Client: The target is a DUF2250 domain-containing protein: MKFVFEGHEYELSDLELKILKYHKIMGPDYSKLISHRFHISLQEAFDIHKKLLSMGLLQKVTAPIINYHSKDKRLKSLKHRNHTYYDLSRTGKLLLREYERQIKEIELELEFPYKR

The starting binder is: MEEEILRLIEEAERVAHPYIRSLSGKIRLTPEEEALLRRARERVAEYIEAGGSAEEVIDGLRFLDRFLELVQASQ

Predicted starting complex, target first:
Amino acid sequence: MKFVFEGHEYELSDLELKILKYHKIMGPDYSKLISHRFHISLQEAFDIHKKLLSMGLLQKVTAPIINYHSKDKRLKSLKHRNHTYYDLSRTGKLLLREYERQIKEIELELEFPYKR
Amino acid sequence: MEEEILRLIEEAERVAHPYIRSLSGKIRLTPEEEALLRRARERVAEYIEAGGSAEEVIDGLRFLDRFLELVQASQ
Repeated sequence: MKFVFEGHEYELSDLELKILKYHKIMGPDYSKLISHRFHISLQEAFDIHKKLLSMGLLQKVTAPIINYHSKDKRLKSLKHRNHTYYDLSRTGKLLLREYERQIKEIELELEFPYKR
Repeated sequence: MEEEILRLIEEAERVAHPYIRSLSGKIRLTPEEEALLRRARERVAEYIEAGGSAEEVIDGLRFLDRFLELVQASQ
């Protein structure tokens, strides 16, 4: 699919758009998790993350902190060794918002969960 | 024990998959689906508390926490 935004033409597959939406709703993840979530090869997930990064729609981010509360456990920061985490860039967020607006105009009733 | 936990995570991910990938937006789990996700989260957390530390288990907990937050917010 070709999509013009802020004077730039973006060519994105359906899967690439879904992965962008995934990052908007689920936050940072690394390519191995994407491959698992979308049932694609690890190489395909790497290629998609690399493409979206090069297009400026994703950015590399610090690994998220997983906070686990128990009576005997302290708050811990969890990082997976040798993983690069990606999340939406500001441009990626704005592109998804404009995509949602354009689709809503065409189909009238398309909504994303977070708009509620 | 770890294999069972990983299977629970996989099953929970399969339940969540259509909602994560949907462009239409509303997340409405059946009572059975929500119960499965909440039990999976509880069991994964218990395993971690007992000393489990596999990368896939920690990833599973994060996924379950984030998805259940999204479910709650969509009410």

Consultant: Every structure and outcome here is a computed prediction, not a laboratory measurement.

Client: What does the first trial, Glu55→Val in the binder, do to affinity?

Consultant: It reduces predicted affinity, so the starting design stays. Glu55, in the binder's third helix, lies against target His80 and His83 and hydrogen-bonds to both. Valine only touches His80, and binder Ile58 and Asp59 also lose contacts with that histidine. The site seems to need a polar partner.

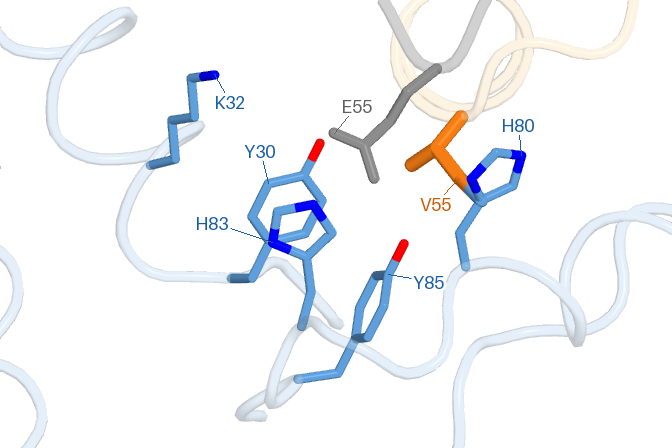
Glu55→Val, with the old side chain gray, the new one orange, and target residues, including His80 and His83, blue. Dashes in these pictures mark polar contacts in a single prediction; some don't hold up in repeat predictions, and the text doesn't count them.

Client: Would Ser22→Lys with Asp65→Asn make the binder better?

Consultant: Probably, yes; this becomes the running best. Ser22, in a binder loop, only grazes target Lys21, whereas lysine reaches target Glu105 and forms a salt bridge with Glu107. In the third helix, Asp65 has no steady partner, but asparagine hydrogen-bonds to the backbone of target Asn67. The binder also shifts, its Arg21 leaving target Phe38 for Glu107 and the Leu108 backbone. This trial cannot divide the credit between the mutations.

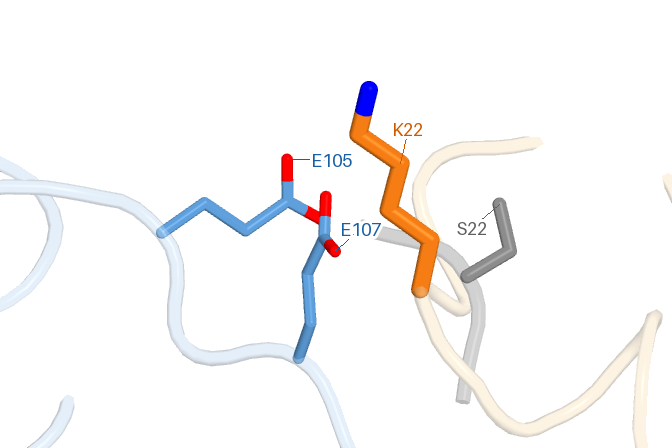
Ser22→Lys near target Glu105 and Glu107, with the old binder laid onto the new pose.

Client: What would you expect from Glu3→Ile with Lys22→Asp?

Consultant: Expect weaker binding, so neither is kept. Glu3, in the binder's first helix, gives up a salt bridge to target Arg116, and position 22 loses both target glutamates. Neither replacement finds a steady contact. Aspartate plausibly suits that acidic patch poorly, though either loss could matter.

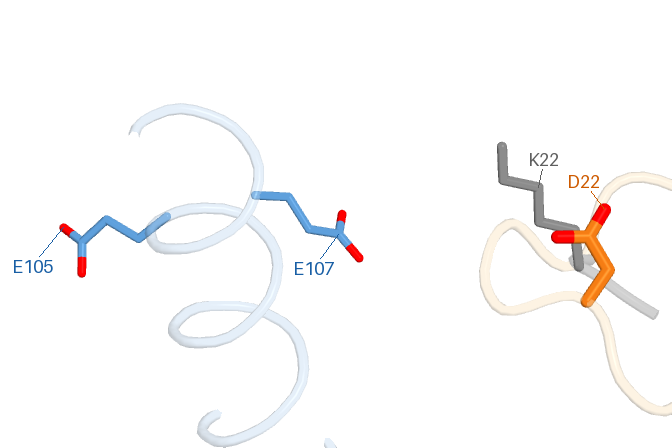
Lys22→Asp, shown with target Glu105 and Glu107.

Client: How do Glu10→Asp and Asp59→Phe affect affinity?

Consultant: They are predicted to lower it, and are dropped. Binder position 10, in the first helix, only brushes target Phe112 and Tyr114 either way. In the third helix, phenylalanine keeps Asp59's contacts with target Tyr30 and Leu33 and adds His80, but cannot make its hydrogen bond to Tyr30. That loss is the likelier cause, although it isn't isolated.

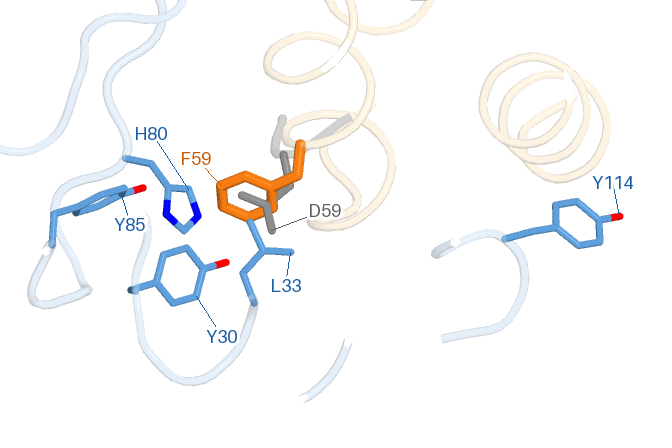
Asp59→Phe among target Tyr30, Leu33 and His80.

Client: Would Arg7→Trp improve the binder?

Consultant: Probably not; it looks unchanged, and Arg7 stays. Neither side chain at this first-helix position holds a steady contact with the target, so the large ring apparently has nothing to offer there.

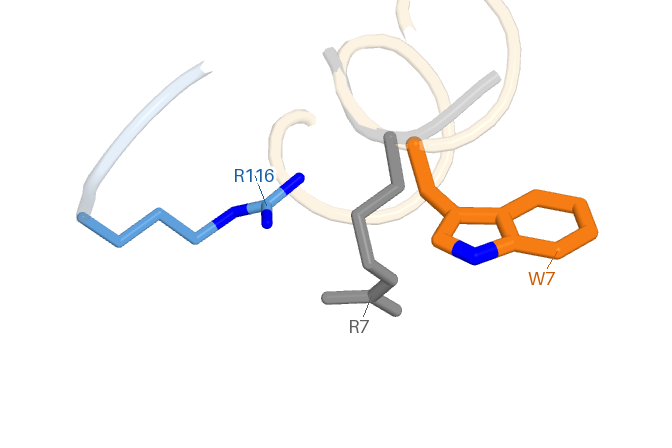
Arg7→Trp, shown with target Arg116.

Client: What should I expect from the reversal Asn65→Asp?

Consultant: Likely weaker binding, so Asn65 remains. The hydrogen bond to the backbone of target Asn67 disappears, and aspartate merely skims Ile66 and Asn67. Binder Glu49 also loses bonds to target Lys71 and Lys76 while gaining contact with Tyr68. This isolates a benefit from asparagine, perhaps because its amide can donate a hydrogen bond, which a carboxylate cannot.

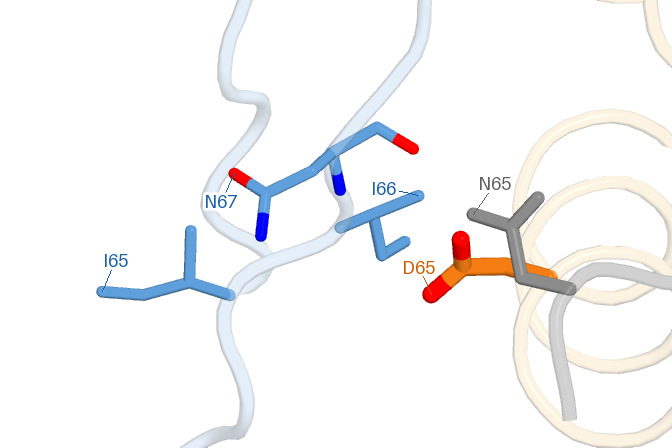
Asn65→Asp beside target Ile66 and Asn67.

Client: What do His17→Leu and Phe63→Tyr do to affinity?

Consultant: They leave predicted affinity about the same, and aren't carried forward. In the binder's first helix, leucine touches target Leu110 and Phe112 just as histidine does. In the third, tyrosine keeps phenylalanine's contacts with target Met26 and Phe112 and adds Arg37. Elsewhere contacts come and go, with binder Arg21 losing its salt bridge to target Glu107, so the changes may balance.

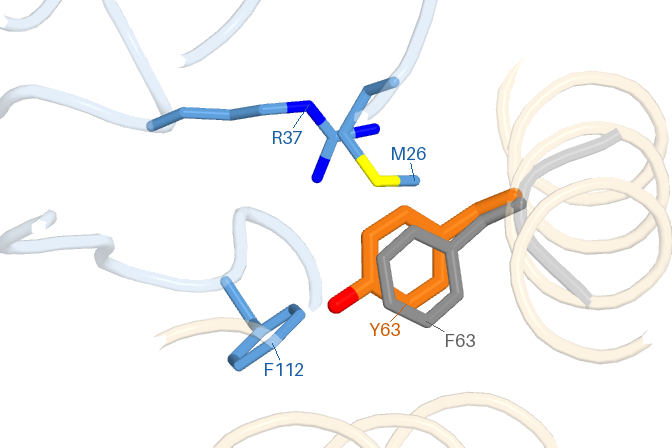
Phe63→Tyr with target Met26, Arg37 and Phe112.

Client: Would Arg62→Ile make a better binder?

Consultant: Probably not; it looks worse, so Arg62 stays. From the binder's third helix, arginine hydrogen-bonds to the backbone of target Pro28, pairs with Asp29 and rests against Pro64 and Ile66. Isoleucine retains only Ile66. The site appears to favor a long side chain with a charged, hydrogen-bonding tip.

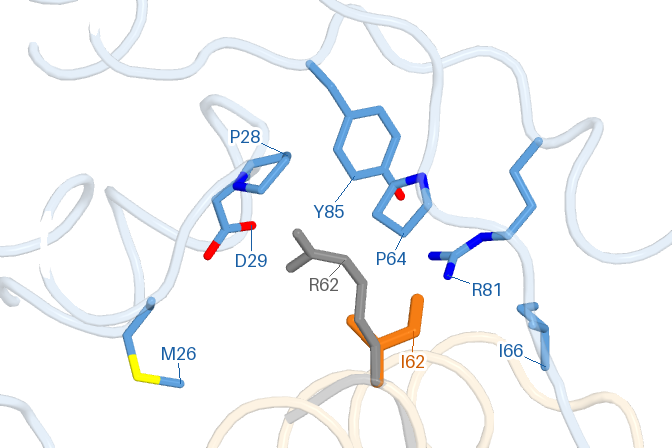
Arg62→Ile among target Pro28, Asp29, Pro64 and Ile66.

Client: What would you expect if Leu23→Tyr were applied?

Consultant: Expect stronger binding, probably, and it joins the running best. Both side chains at this binder loop position lean on target Ile25. The new contact is elsewhere, a hydrogen bond from binder Arg66 to the backbone of target Lys24. Tyrosine may help seat that region, but its own contacts don't explain the gain.

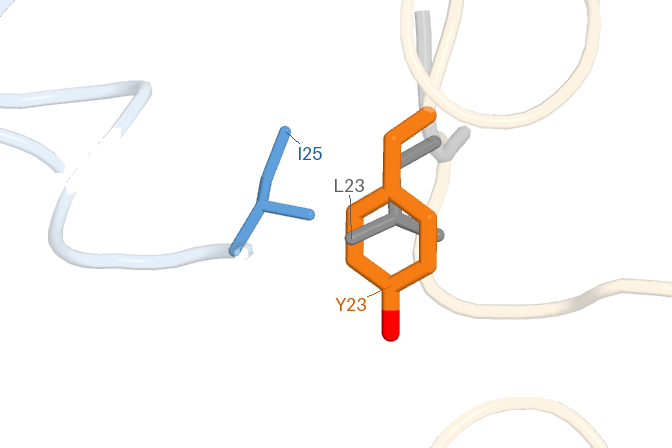
Leu23→Tyr beside target Ile25.

Client: What happens to affinity with Glu13→Thr and His17→Met?

Consultant: It is predicted to fall, so both are set aside. These first-helix positions still touch target Phe112, but threonine lacks Glu13's salt bridge to target Arg37 and its contact with Tyr114. Binder Arg66 and Leu70 also let go of target Lys24 and Ile25, respectively. The cost may be spread across these losses, and neither mutation can be singled out.

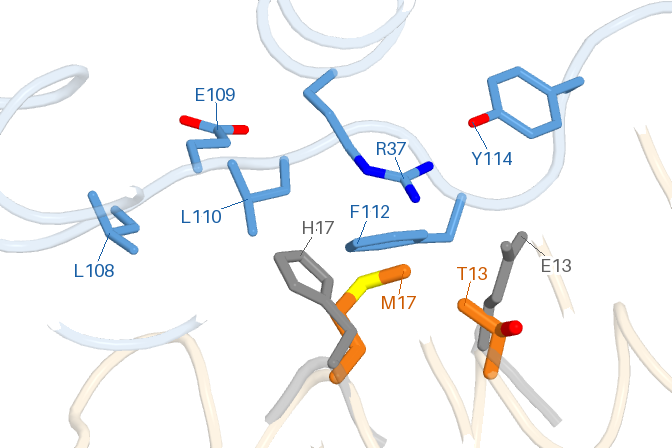
Glu13→Thr and His17→Met with target Arg37, Phe112 and Tyr114.

Client: Would Lys22→Thr with Phe63→Ile help?

Consultant: Probably not; the pair looks worse and isn't kept. Threonine still touches target Glu107, though without a positive charge. Isoleucine keeps target Met26 but loses Phe112, and the same Arg66 and Leu70 contacts vanish from the binder. An aromatic ring at 63 may span this surface better, but either mutation could be responsible.

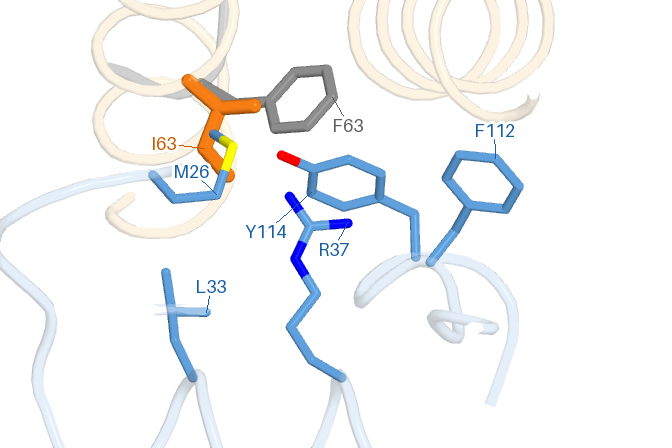
Phe63→Ile, shown with target Met26 and Phe112.

Client: What do you expect from Ile58→Phe?

Consultant: Expect roughly unchanged binding, so Ile58 stays. In the binder's third helix, isoleucine touches target His80, and phenylalanine reaches Leu78 as well. There seems to be room for the ring, but extra contact brings no clear advantage.

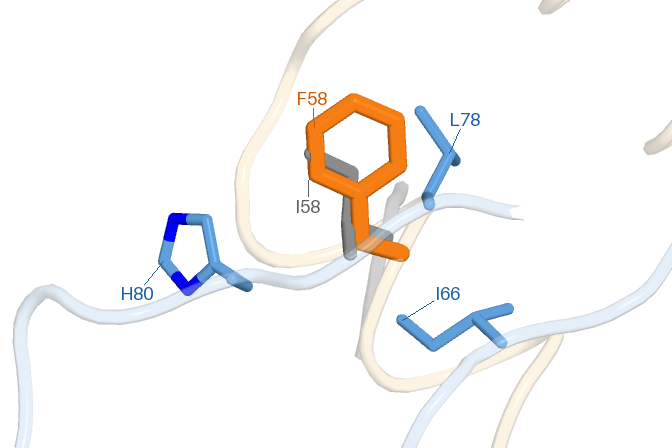
Ile58→Phe near target Leu78 and His80.

Client: What does Leu6→Phe do to affinity?

Consultant: Predicted affinity hardly moves, and Leu6 remains. This first-helix leucine touches target Arg116, and phenylalanine adds Tyr114. Losses elsewhere may offset that, including the salt bridge from binder Arg62 to target Asp29.

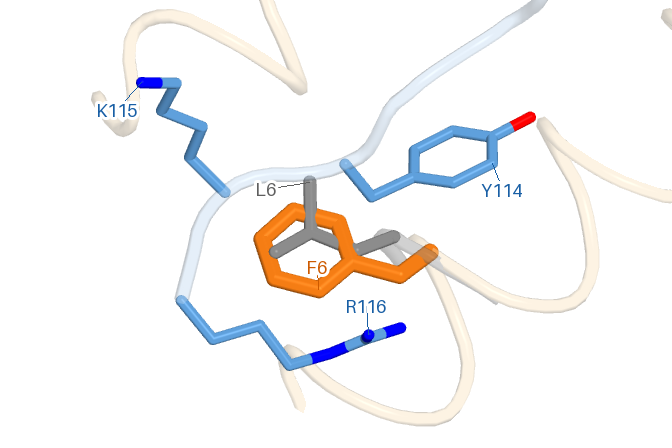
Leu6→Phe beside target Tyr114 and Arg116.

Client: Would Leu6→Ile with His17→Arg be an improvement?

Consultant: Probably not; it looks about level, and the running best stands. Binder position 6 trades target Arg116 for Tyr114, while arginine meets target Phe112 as histidine does. Binder Glu49 also comes near the like-charged target Asp72. Both mutated positions seem fairly tolerant.

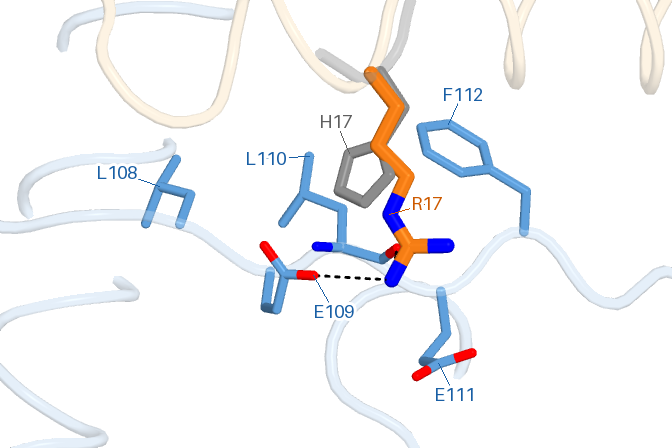
His17→Arg with target Glu109, Leu110 and Phe112.

Client: How would you expect Ser53→Gln to fare?

Consultant: Expect much the same binding, so serine stays. This binder loop residue has no steady target contact, and the longer glutamine only grazes target Arg81. The position is probably too peripheral to matter much.

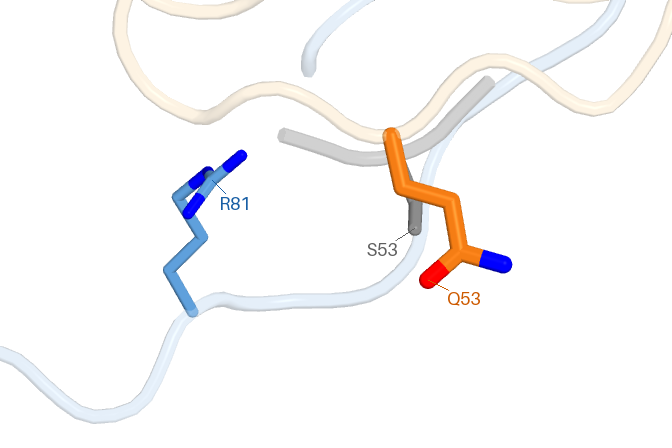
Ser53→Gln near target Arg81.

Client: What do Arg21→Met and Lys22→Gly do to affinity?

Consultant: They reduce predicted affinity sharply, and neither is kept. Arg21, ending the binder's first helix, has a backbone-to-backbone hydrogen bond with target Leu108 and a salt bridge with Glu109. Both go, and glycine loses Lys22's contact with target Glu107. The binder shifts, with methionine against target Phe38 and its backbone bonded to target Lys21. Removing both positive charges plausibly releases the acidic loop, and glycine's flexibility may contribute.

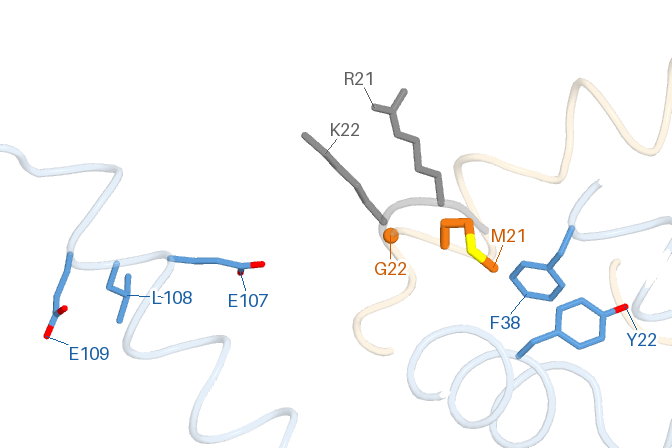
Arg21→Met and Lys22→Gly with target Phe38, Glu107, Leu108 and Glu109.

Client: Would Glu13→Phe with Glu49→Asp make the binder better?

Consultant: Probably, yes, and both enter the running best. Phenylalanine keeps contact with target Phe112 while giving up Tyr114 and the Arg37 salt bridge, so that bridge seems dispensable. In the binder's second helix, the shorter aspartate keeps target Ser70 and the Lys76 salt bridge, and now nestles against Tyr68 and Lys76. Binder His17 also gains target Glu109 and Leu110. A snugger fit may explain the result, but neither mutation is isolated.

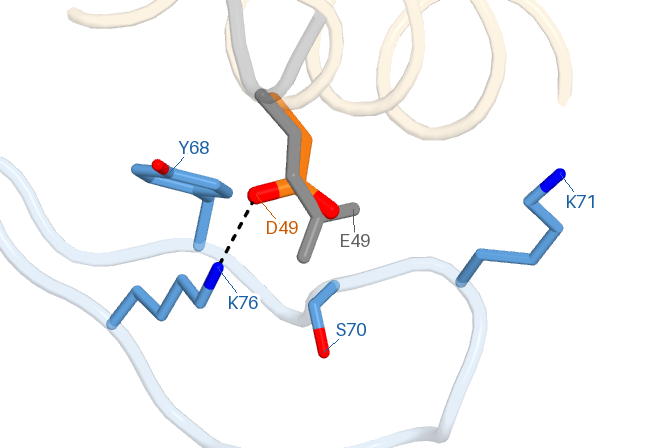
Glu49→Asp among target Tyr68, Ser70 and Lys76.

Client: Which design is best overall?

Consultant: The one carrying Glu13→Phe, Ser22→Lys, Leu23→Tyr, Glu49→Asp and Asp65→Asn. It is predicted to be far better than the start, with a confidently modelled interface: MEEEILRLIEEAFRVAHPYIRKYSGKIRLTPEEEALLRRARERVAEYIDAGGSAEEVIDGLRFLNRFLELVQASQ

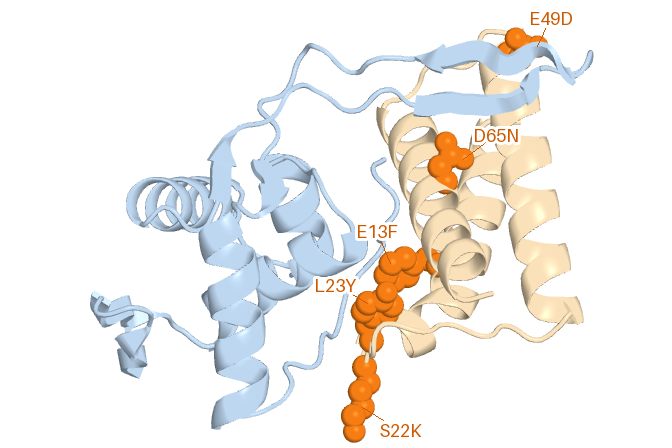
The final complex, with the target pale blue, the binder pale orange and side chains that differ from the start as orange spheres.

Client: So what does this target want from a binder?

Consultant: The predictions favor positive side chains at binder positions 21 and 22, facing target Glu107 and Glu109, with a backbone hydrogen bond to Leu108. Along the binder's third helix they favor specific polar partners: Glu55 for target His83, Asp59 for target Tyr30, Arg62 for target Pro28 and Asp29, and a neutral amide at 65 for the backbone of target Asn67.

They also favor tyrosine at binder position 23 against target Ile25. Less certainly, since the evidence comes from paired mutations, they favor rings at 13 and 63 against target Phe112 and Met26, and a short acid at 49 beside target Lys76.

The changes to avoid, by these predictions, are hydrophobic replacements for those third-helix polar residues, an acid at 22 or 65, and above all stripping the charges from 21 and 22 together. Extra bulk at binder positions 6, 7, 53 or 58 brings no predicted gain.